# Minibinder substitutions against an alpha/beta hydrolase

Target, an alpha/beta hydrolase: MMTVYLSHGLESGPGALKIQALNGIAEQLEDCEPVVMDYRGMPEPQQRLQHLLATMSSRRDTPARCVLAGSSIGGWLSASVSAQQPVLGCFLLAPALGLPDYPETSPTIQAAVTHIIHGWRDDVVPPAPVIERARLQRLSLRLVDDDHRLHDSLDTILADFKRFLSQCAAFNRSR

Starting binder: SEADKLNVLLVHKPGSKDKADIMIAPTKAAKLEAMAILEGTGYDVKNLVGFIYEDVLDLLKEDDK

Folding the sequences together gives this model.
Amino acid sequence: MMTVYLSHGLESGPGALKIQALNGIAEQLEDCEPVVMDYRGMPEPQQRLQHLLATMSSRRDTPARCVLAGSSIGGWLSASVSAQQPVLGCFLLAPALGLPDYPETSPTIQAAVTHIIHGWRDDVVPPAPVIERARLQRLSLRLVDDDHRLHDSLDTILADFKRFLSQCAAFNRSR
Amino acid sequence: SEADKLNVLLVHKPGSKDKADIMIAPTKAAKLEAMAILEGTGYDVKNLVGFIYEDVLDLLKEDDK
Repeated sequence: MMTVYLSHGLESGPGALKIQALNGIAEQLEDCEPVVMDYRGMPEPQQRLQHLLATMSSRRDTPARCVLAGSSIGGWLSASVSAQQPVLGCFLLAPALGLPDYPETSPTIQAAVTHIIHGWRDDVVPPAPVIERARLQRLSLRLVDDDHRLHDSLDTILADFKRFLSQCAAFNRSR
Repeated sequence: SEADKLNVLLVHKPGSKDKADIMIAPTKAAKLEAMAILEGTGYDVKNLVGFIYEDVLDLLKEDDK
């Protein structure tokens, strides 16, 4: 069993297109329990980070069995939690890395499986910081011809997410 | 430049008007495995040997007008 925390972006909510699509994939897997997070009313990155940590603690989840998936600020949240405590997986969509107003602009990711998707025409979160993080840690990264919202890349996102969850499940069973 | 070499693939769906995806794999073995899976599912895949961070940035600057 692995718990998959799904974290939406700054100006969206739990109903966001990408979040609901990832939730649908995770719900279809027998060993997978998705948790759709709700950060509405929490404008500050640190508020959101504390909310995610508190939710994981209240559920008594073992971090090594947790998968963190998120879009934009939700990608930053996922990376930041993994930096504090190693997790099973990180699946990051246009993660908000390298932005000056964040308390930690490029968290070190601690996950057994990592996959990042970023639009190379992203003008909200430029792709260079995520490329550098992937270089430093040898992370799996896919750069697609899309903008920050990745709305034209949903098929790619879902195919990659299925593969990513399969890798997480295999790692979890092998130990 | 002393930057580490990256494990880079170009991935393109035949018939798509989108530019190719750039995939960076964690290891050479993961790159070759990803290449095999993608080619088996119908993608055109190029293995970009010897690429570093600056080369990936140069690919992103390829004509987008």

The site centres on a target strand, Ser140 to Val144, which pairs with the binder's second strand through backbone hydrogen bonds. Beside it, a target helix presents Ala128, Ile131, Glu132 and Arg135 to the binder's second helix, while target loops supply Trp120 and Asp145. Below, residues numbered above 100 always belong to the target, and all substitutions are in the binder.

Every statement about binding rests on a computed assessment of a predicted structure, with nothing measured. Each design is built on and compared with the baseline, the best design up to that point.

## Tyr53→Leu

Tyr53, in the binder's second helix, hydrogen-bonds to the backbone of target Ala128 and lies against Ile131, Glu132 and Arg135. Leucine is predicted to render the binder less potent. It keeps Ile131 and Arg135 but gives up the other contacts, apparently without a compensating gain in fit.

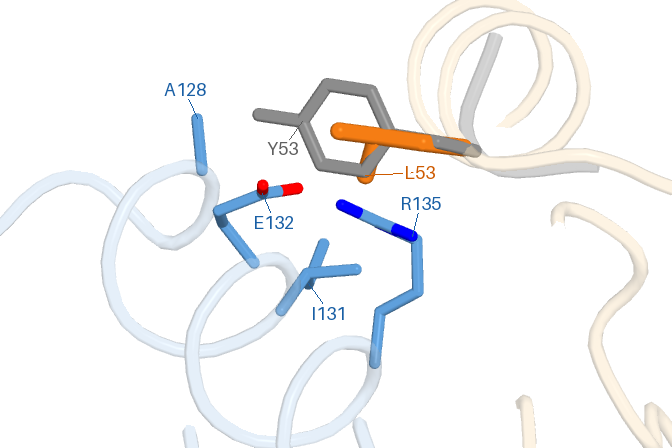
Tyr53→Leu beside Ala128, Ile131, Glu132 and Arg135, with the old side chain gray, the new one orange and target residues blue. These views use one predicted model apiece and draw its polar contacts as dashes; some don't hold up in repeat predictions, and the text doesn't count them.

## Leu57→Asp

Leu57, one helical turn further on, grazes target Ala128 and Ile131. Aspartate seems to diminish predicted affinity sharply. The binder can no longer be placed reliably, perhaps because a charge is costly in these nonpolar surroundings.

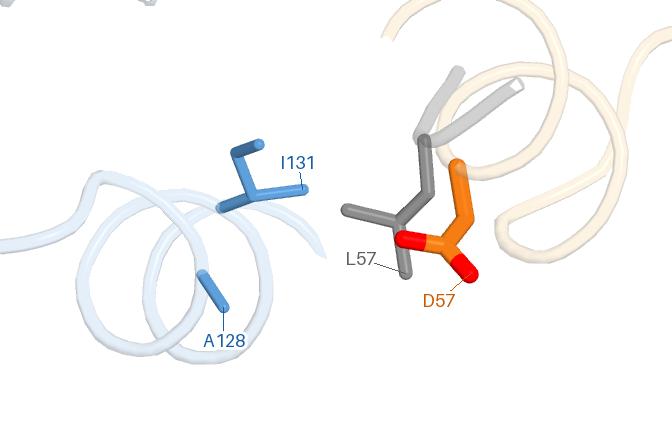
Leu57→Asp with target Ala128 and Ile131.

## Tyr53→Ala

Alanine removes the ring and hydroxyl that Tyr53 lays along the target helix. The expected effect is that binding gets neither stronger nor weaker. Ala53 only brushes Ile131 and Arg135, but binder Asp4 gains a salt bridge to Arg135 and Leu57 settles against Ile131, which may offset the loss.

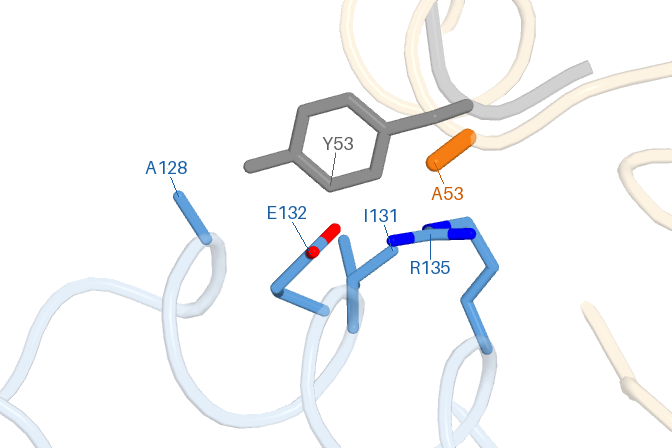
Tyr53→Ala with target Ala128, Ile131, Glu132 and Arg135.

## Tyr53→Val

Valine puts a short, branched side chain where tyrosine reaches Ala128, Ile131, Glu132 and Arg135. Predicted affinity after this substitution is greatly improved, and the design becomes the baseline. Val53 contacts Ile131 and Arg135, and binder Leu60 now meets Pro127. Leucine at 53 touches the same pair, so shape probably matters: valine may let the helices sit closer while filling more space than alanine.

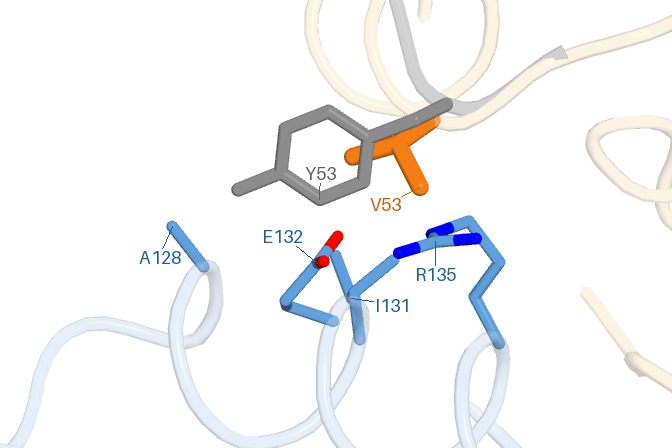
Tyr53→Val with target Ala128, Ile131, Glu132 and Arg135.

## Ala25→Phe

Ala25, in the binder's second strand, has only marginal contact with target Leu139. The computed verdict on phenylalanine is beneficial, and it joins Val53 in the baseline. The ring's contact with Leu139 is just as marginal, so the interface contacts do not explain the gain.

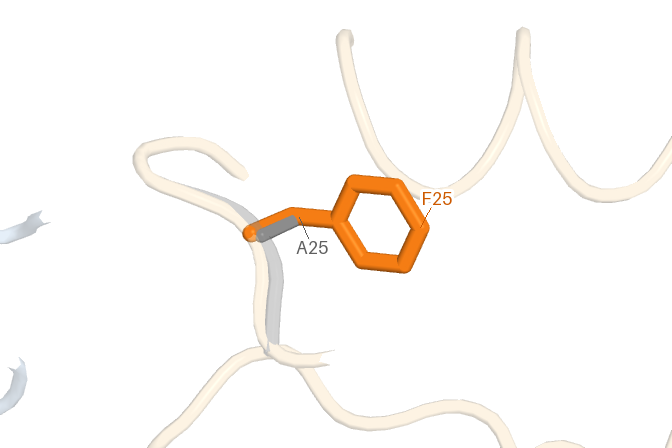
Ala25→Phe, with no target residue near enough to draw.

## Ile22→Ala

Binder Ile22 pairs its backbone with target Leu143 and rests against both Leu143 and Trp120. Placed in the baseline, alanine is predicted to be very unfavorable to binding. The pairing and Leu143 contact survive, but residue 22 loses Trp120, Val53 loses Arg135 and Leu60 loses Pro127. A methyl group probably leaves a hydrophobic gap that new contacts from Ala3 and Leu57 cannot make up for.

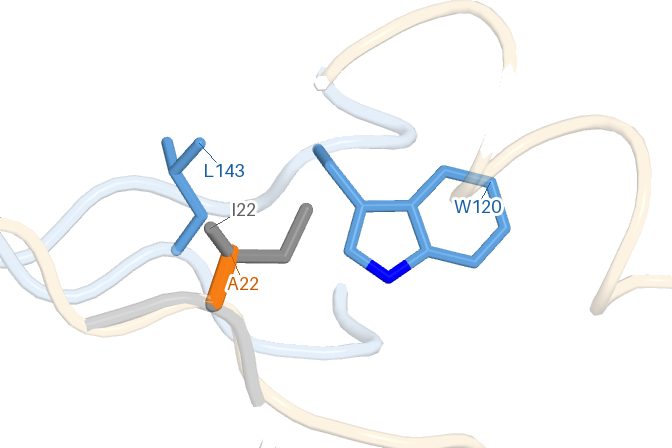
Ile22→Ala with target Trp120 and Leu143.

## Ile22→Val

Valine trims a single carbon from the isoleucine touching Trp120 and Leu143. As modelled, this renders the binder neither more nor less potent, and Ile22 stays. Val22 retains both neighbours and the backbone pairing, although Leu60 leaves Pro127. A branched hydrophobic side chain of either size appears sufficient.

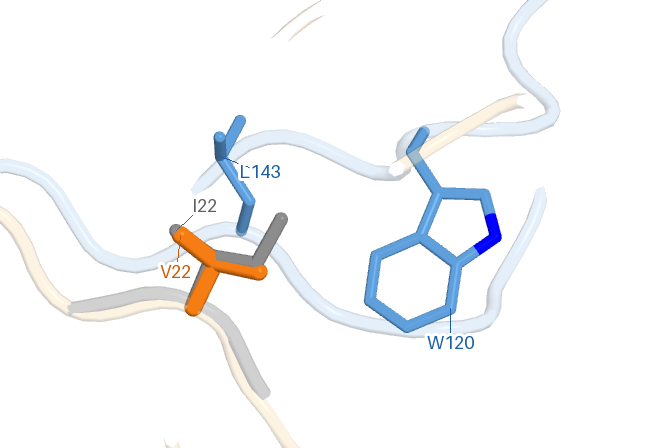
Ile22→Val with target Trp120 and Leu143.

## Met23→Glu

Met23, on the binder's pairing strand, lies along target Arg142. Glutamate seems to leave predicted affinity intact and is not carried forward. It adds a salt bridge to Arg142, while binder Lys19 loses its backbone hydrogen bond to Asp145. The new ion pair may only just repay the cost of displacing water.

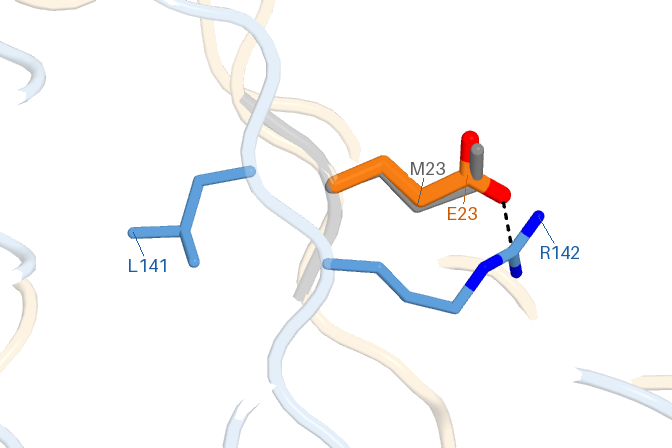
Met23→Glu with target Leu141 and Arg142.

## Phe25→Val

Binder Phe25 scarcely reaches target Leu139. The expected effect of valine is that binding gets much weaker. Its contact with Leu139 is similarly faint, so again the contacts give no explanation. With both alanine and valine ranking below phenylalanine, the ring may be supporting the binder's own fold.

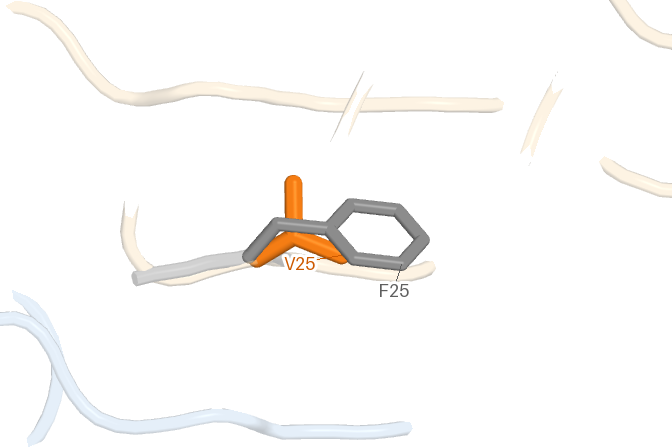
Phe25→Val, with no target residue near enough to draw.

## Lys19→Asn

Lys19, in the loop before the pairing strand, touches target Trp120 and Asp145 and hydrogen-bonds to the latter through its backbone. Computed affinity with asparagine is essentially unchanged, so lysine stays. Asn19 keeps these contacts and adds a hydrogen bond to Asp145, suggesting that the positive charge is dispensable.

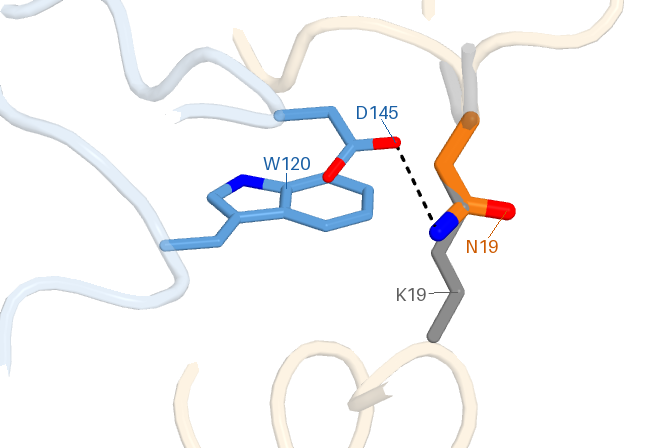
Lys19→Asn with target Trp120 and Asp145.

## Leu6→Glu + Leu57→Phe

Leu6, in the binder's N-terminal loop, leans on target Arg135, and Leu57 sits against Ala128 in this baseline. The pair is predicted to be strongly detrimental. Glu6 forms a salt bridge with Arg135, Phe57 reaches Trp120 and Ile131, and the binder shifts, with Ala20 taking over contacts from Lys19. Lost packing at 6 or extra bulk at 57 could be responsible.

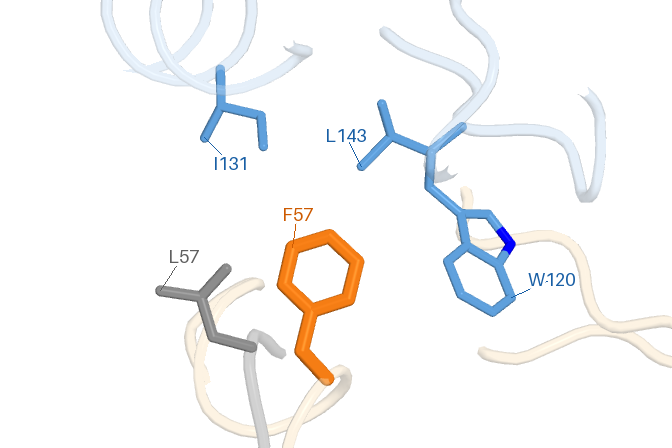
Leu57→Phe with target Trp120, Ile131 and Leu143, the old binder superimposed on the new pose.

## Leu6→Trp

Tryptophan enlarges the side chain resting on target Arg135. In the baseline, it seems highly unfavorable to modelled binding. Trp6 contacts Ile131 as well as Arg135, but Leu57 loses Ala128 and Leu60 loses Pro127. The indole may wedge the two helices apart.

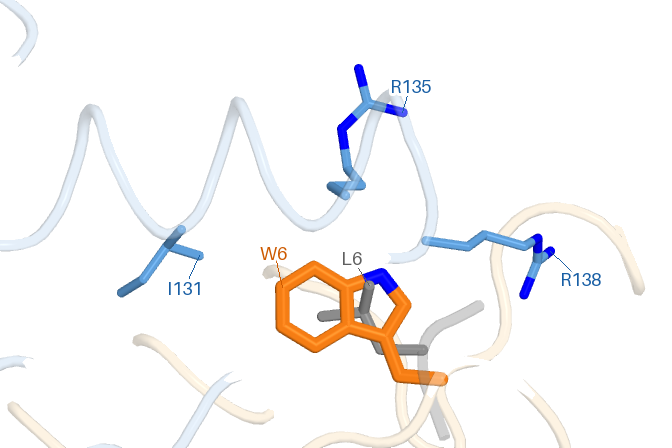
Leu6→Trp with target Ile131, Arg135 and Arg138.

## Glu2→Gln + Ala20→Phe

Both binder loop residues make glancing contacts, Glu2 with target Arg138 and Ala20 with Trp120. The substitutions leave predicted potency about the same, and neither is kept. Gln2 has no lasting contact, and Phe20 lies against Trp120 while Lys19 loses that contact and its backbone bond to Asp145. This looks like an even trade.

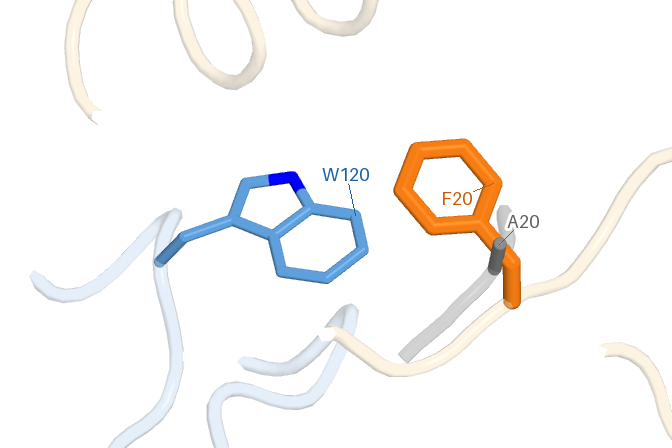
Ala20→Phe with target Trp120.

## Lys5→Asn + Asp21→Arg

The backbone of binder Lys5 hydrogen-bonds to target Arg138. Asp21, on the pairing strand, forms a salt bridge with Arg142 and touches Val144. Together the substitutions seem to diminish computed affinity severely, and no dependable binding arrangement emerges. Repulsion between Arg21 and Arg142 is a plausible cause, though Asn5 may contribute.

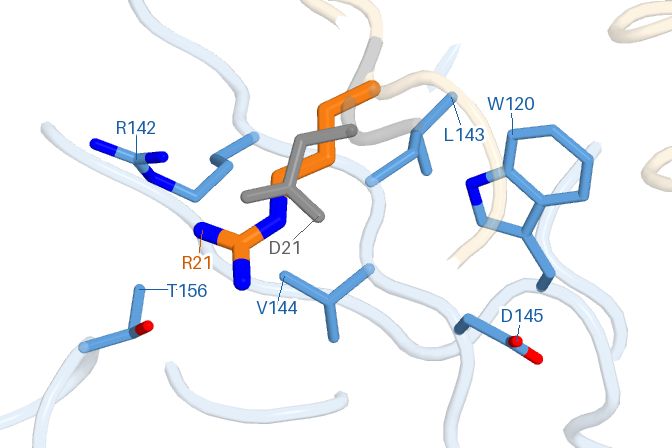
Asp21→Arg superimposed on the earlier pose, with target residues including Arg142, Val144 and Asp145.

## Met23→Gln + Leu59→Val

Met23 contacts target Arg142, and Leu59, in the binder's second helix, skims Trp120. Binding is expected to get neither stronger nor weaker, so the baseline stands. Gln23 still lies along Arg142, Val59 makes no steady contact, and Lys19 exchanges its Trp120 contact and backbone bond for a salt bridge to Asp145. Neither original side chain appears essential.

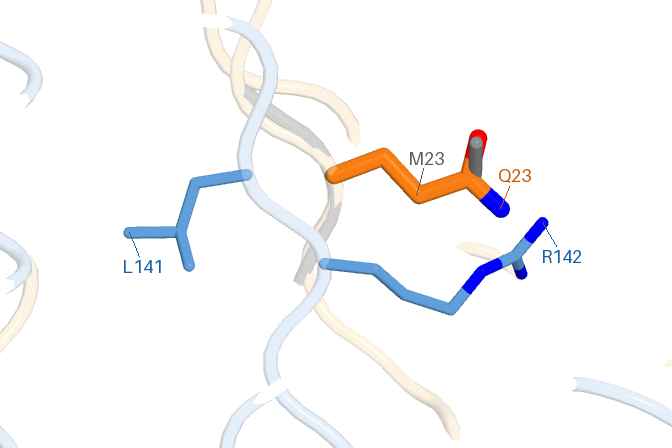
Met23→Gln with target Leu141 and Arg142.

## Met23→Trp

Tryptophan replaces the flexible methionine beside target Arg142 with a rigid ring system. Predicted affinity afterwards is reduced. Trp23 touches His115 as well as Arg142, but Leu60 loses Pro127. Since methionine, glutamate and glutamine rank alike, this position probably suits a slender, flexible chain.

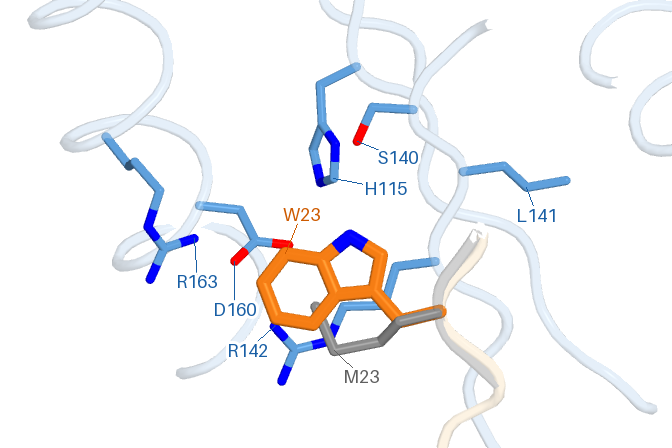
Met23→Trp with target residues including His115, Ser140 and Arg142.

## Ala3→Glu + Leu6→Ser

In the binder's N-terminal loop, Ala3 lightly touches target Arg138 and Leu6 rests on Arg135. The computed verdict on this variant is strongly detrimental. Neither new residue holds a target contact, and the binder shifts, with Pro26 bonding to Arg138 and Glu54 pairing with Arg135. Every replacement of Leu6 accompanies a large drop, suggesting that leucine helps seat the binder, although only tryptophan is tested alone.

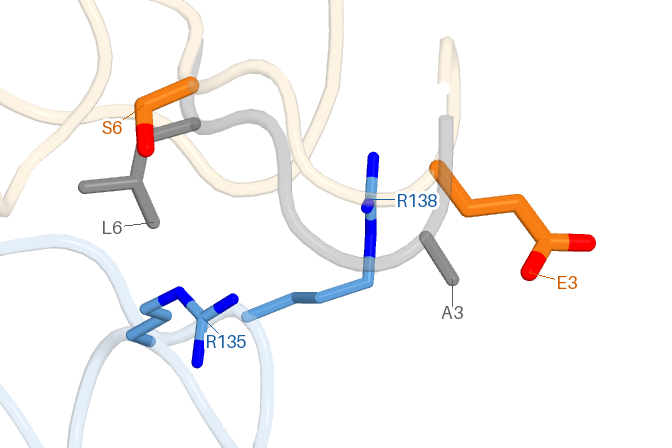
Ala3→Glu + Leu6→Ser with target Arg135 and Arg138.

## Asp18→Lys + Asp63→Leu

Binder Asp18 sits in a loop against the like-charged target Asp145, while Asp63, in the second helix, has no stable target contact. Placed in the baseline, the pair is predicted to favor binding, and both are kept. Lys18 still touches Asp145 and hydrogen-bonds to Ser153 and the backbone of Asp152. Leu63, Asp64 and the Ala20 backbone engage Trp120, though Ile22 loses it and Asp21 and Leu60 also give up some packing. Relief of repulsion and added cover for Trp120 may both help, but their shares cannot be separated.

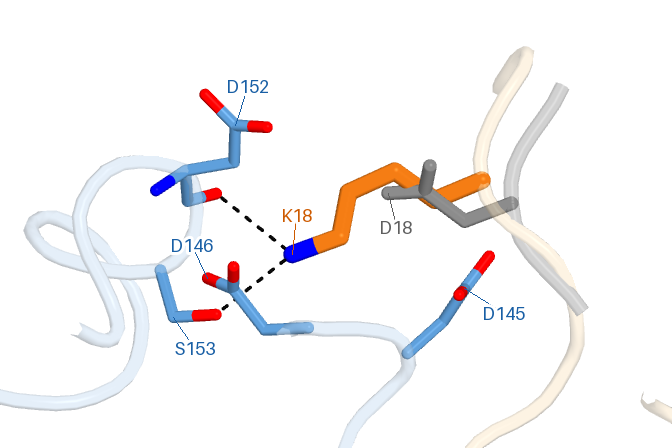
Asp18→Lys with target Asp145, Asp146, Asp152 and Ser153.

## Asp18→Lys + Ala25→Phe + Tyr53→Val + Asp63→Leu

The best design overall carries these four substitutions. Its interface is confidently modelled, and its predicted binding ranks far above that of the start.

Final binder: SEADKLNVLLVHKPGSKKKADIMIFPTKAAKLEAMAILEGTGYDVKNLVGFIVEDVLDLLKELDK

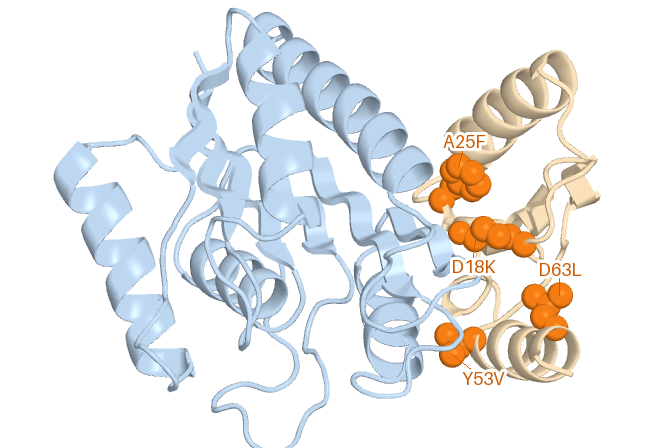
The final complex, with the target pale blue, the binder pale orange and side chains that differ from the start as orange spheres.

## What the target wants from a binder

The predictions favor a strand whose residues 22 and 24 pair with target Leu143 and Leu141. Along it, they favor isoleucine or valine at 22, a flexible side chain at 23 and phenylalanine at 25, with Asp21 retained opposite Arg142. Against the target helix, they prefer modest hydrophobic side chains: valine at 53 and leucine at 6 and 57. Lysine at 18 near Asp145 and leucine at 63 on Trp120 are favored as a pair.

The predictions argue against alanine at 22, small residues at 25, tryptophan at 6 or 23, leucine at 53 and aspartate at 57. Polar residues at 6, arginine at 21 and phenylalanine at 57 are also suspect, though the evidence for those comes only from paired substitutions.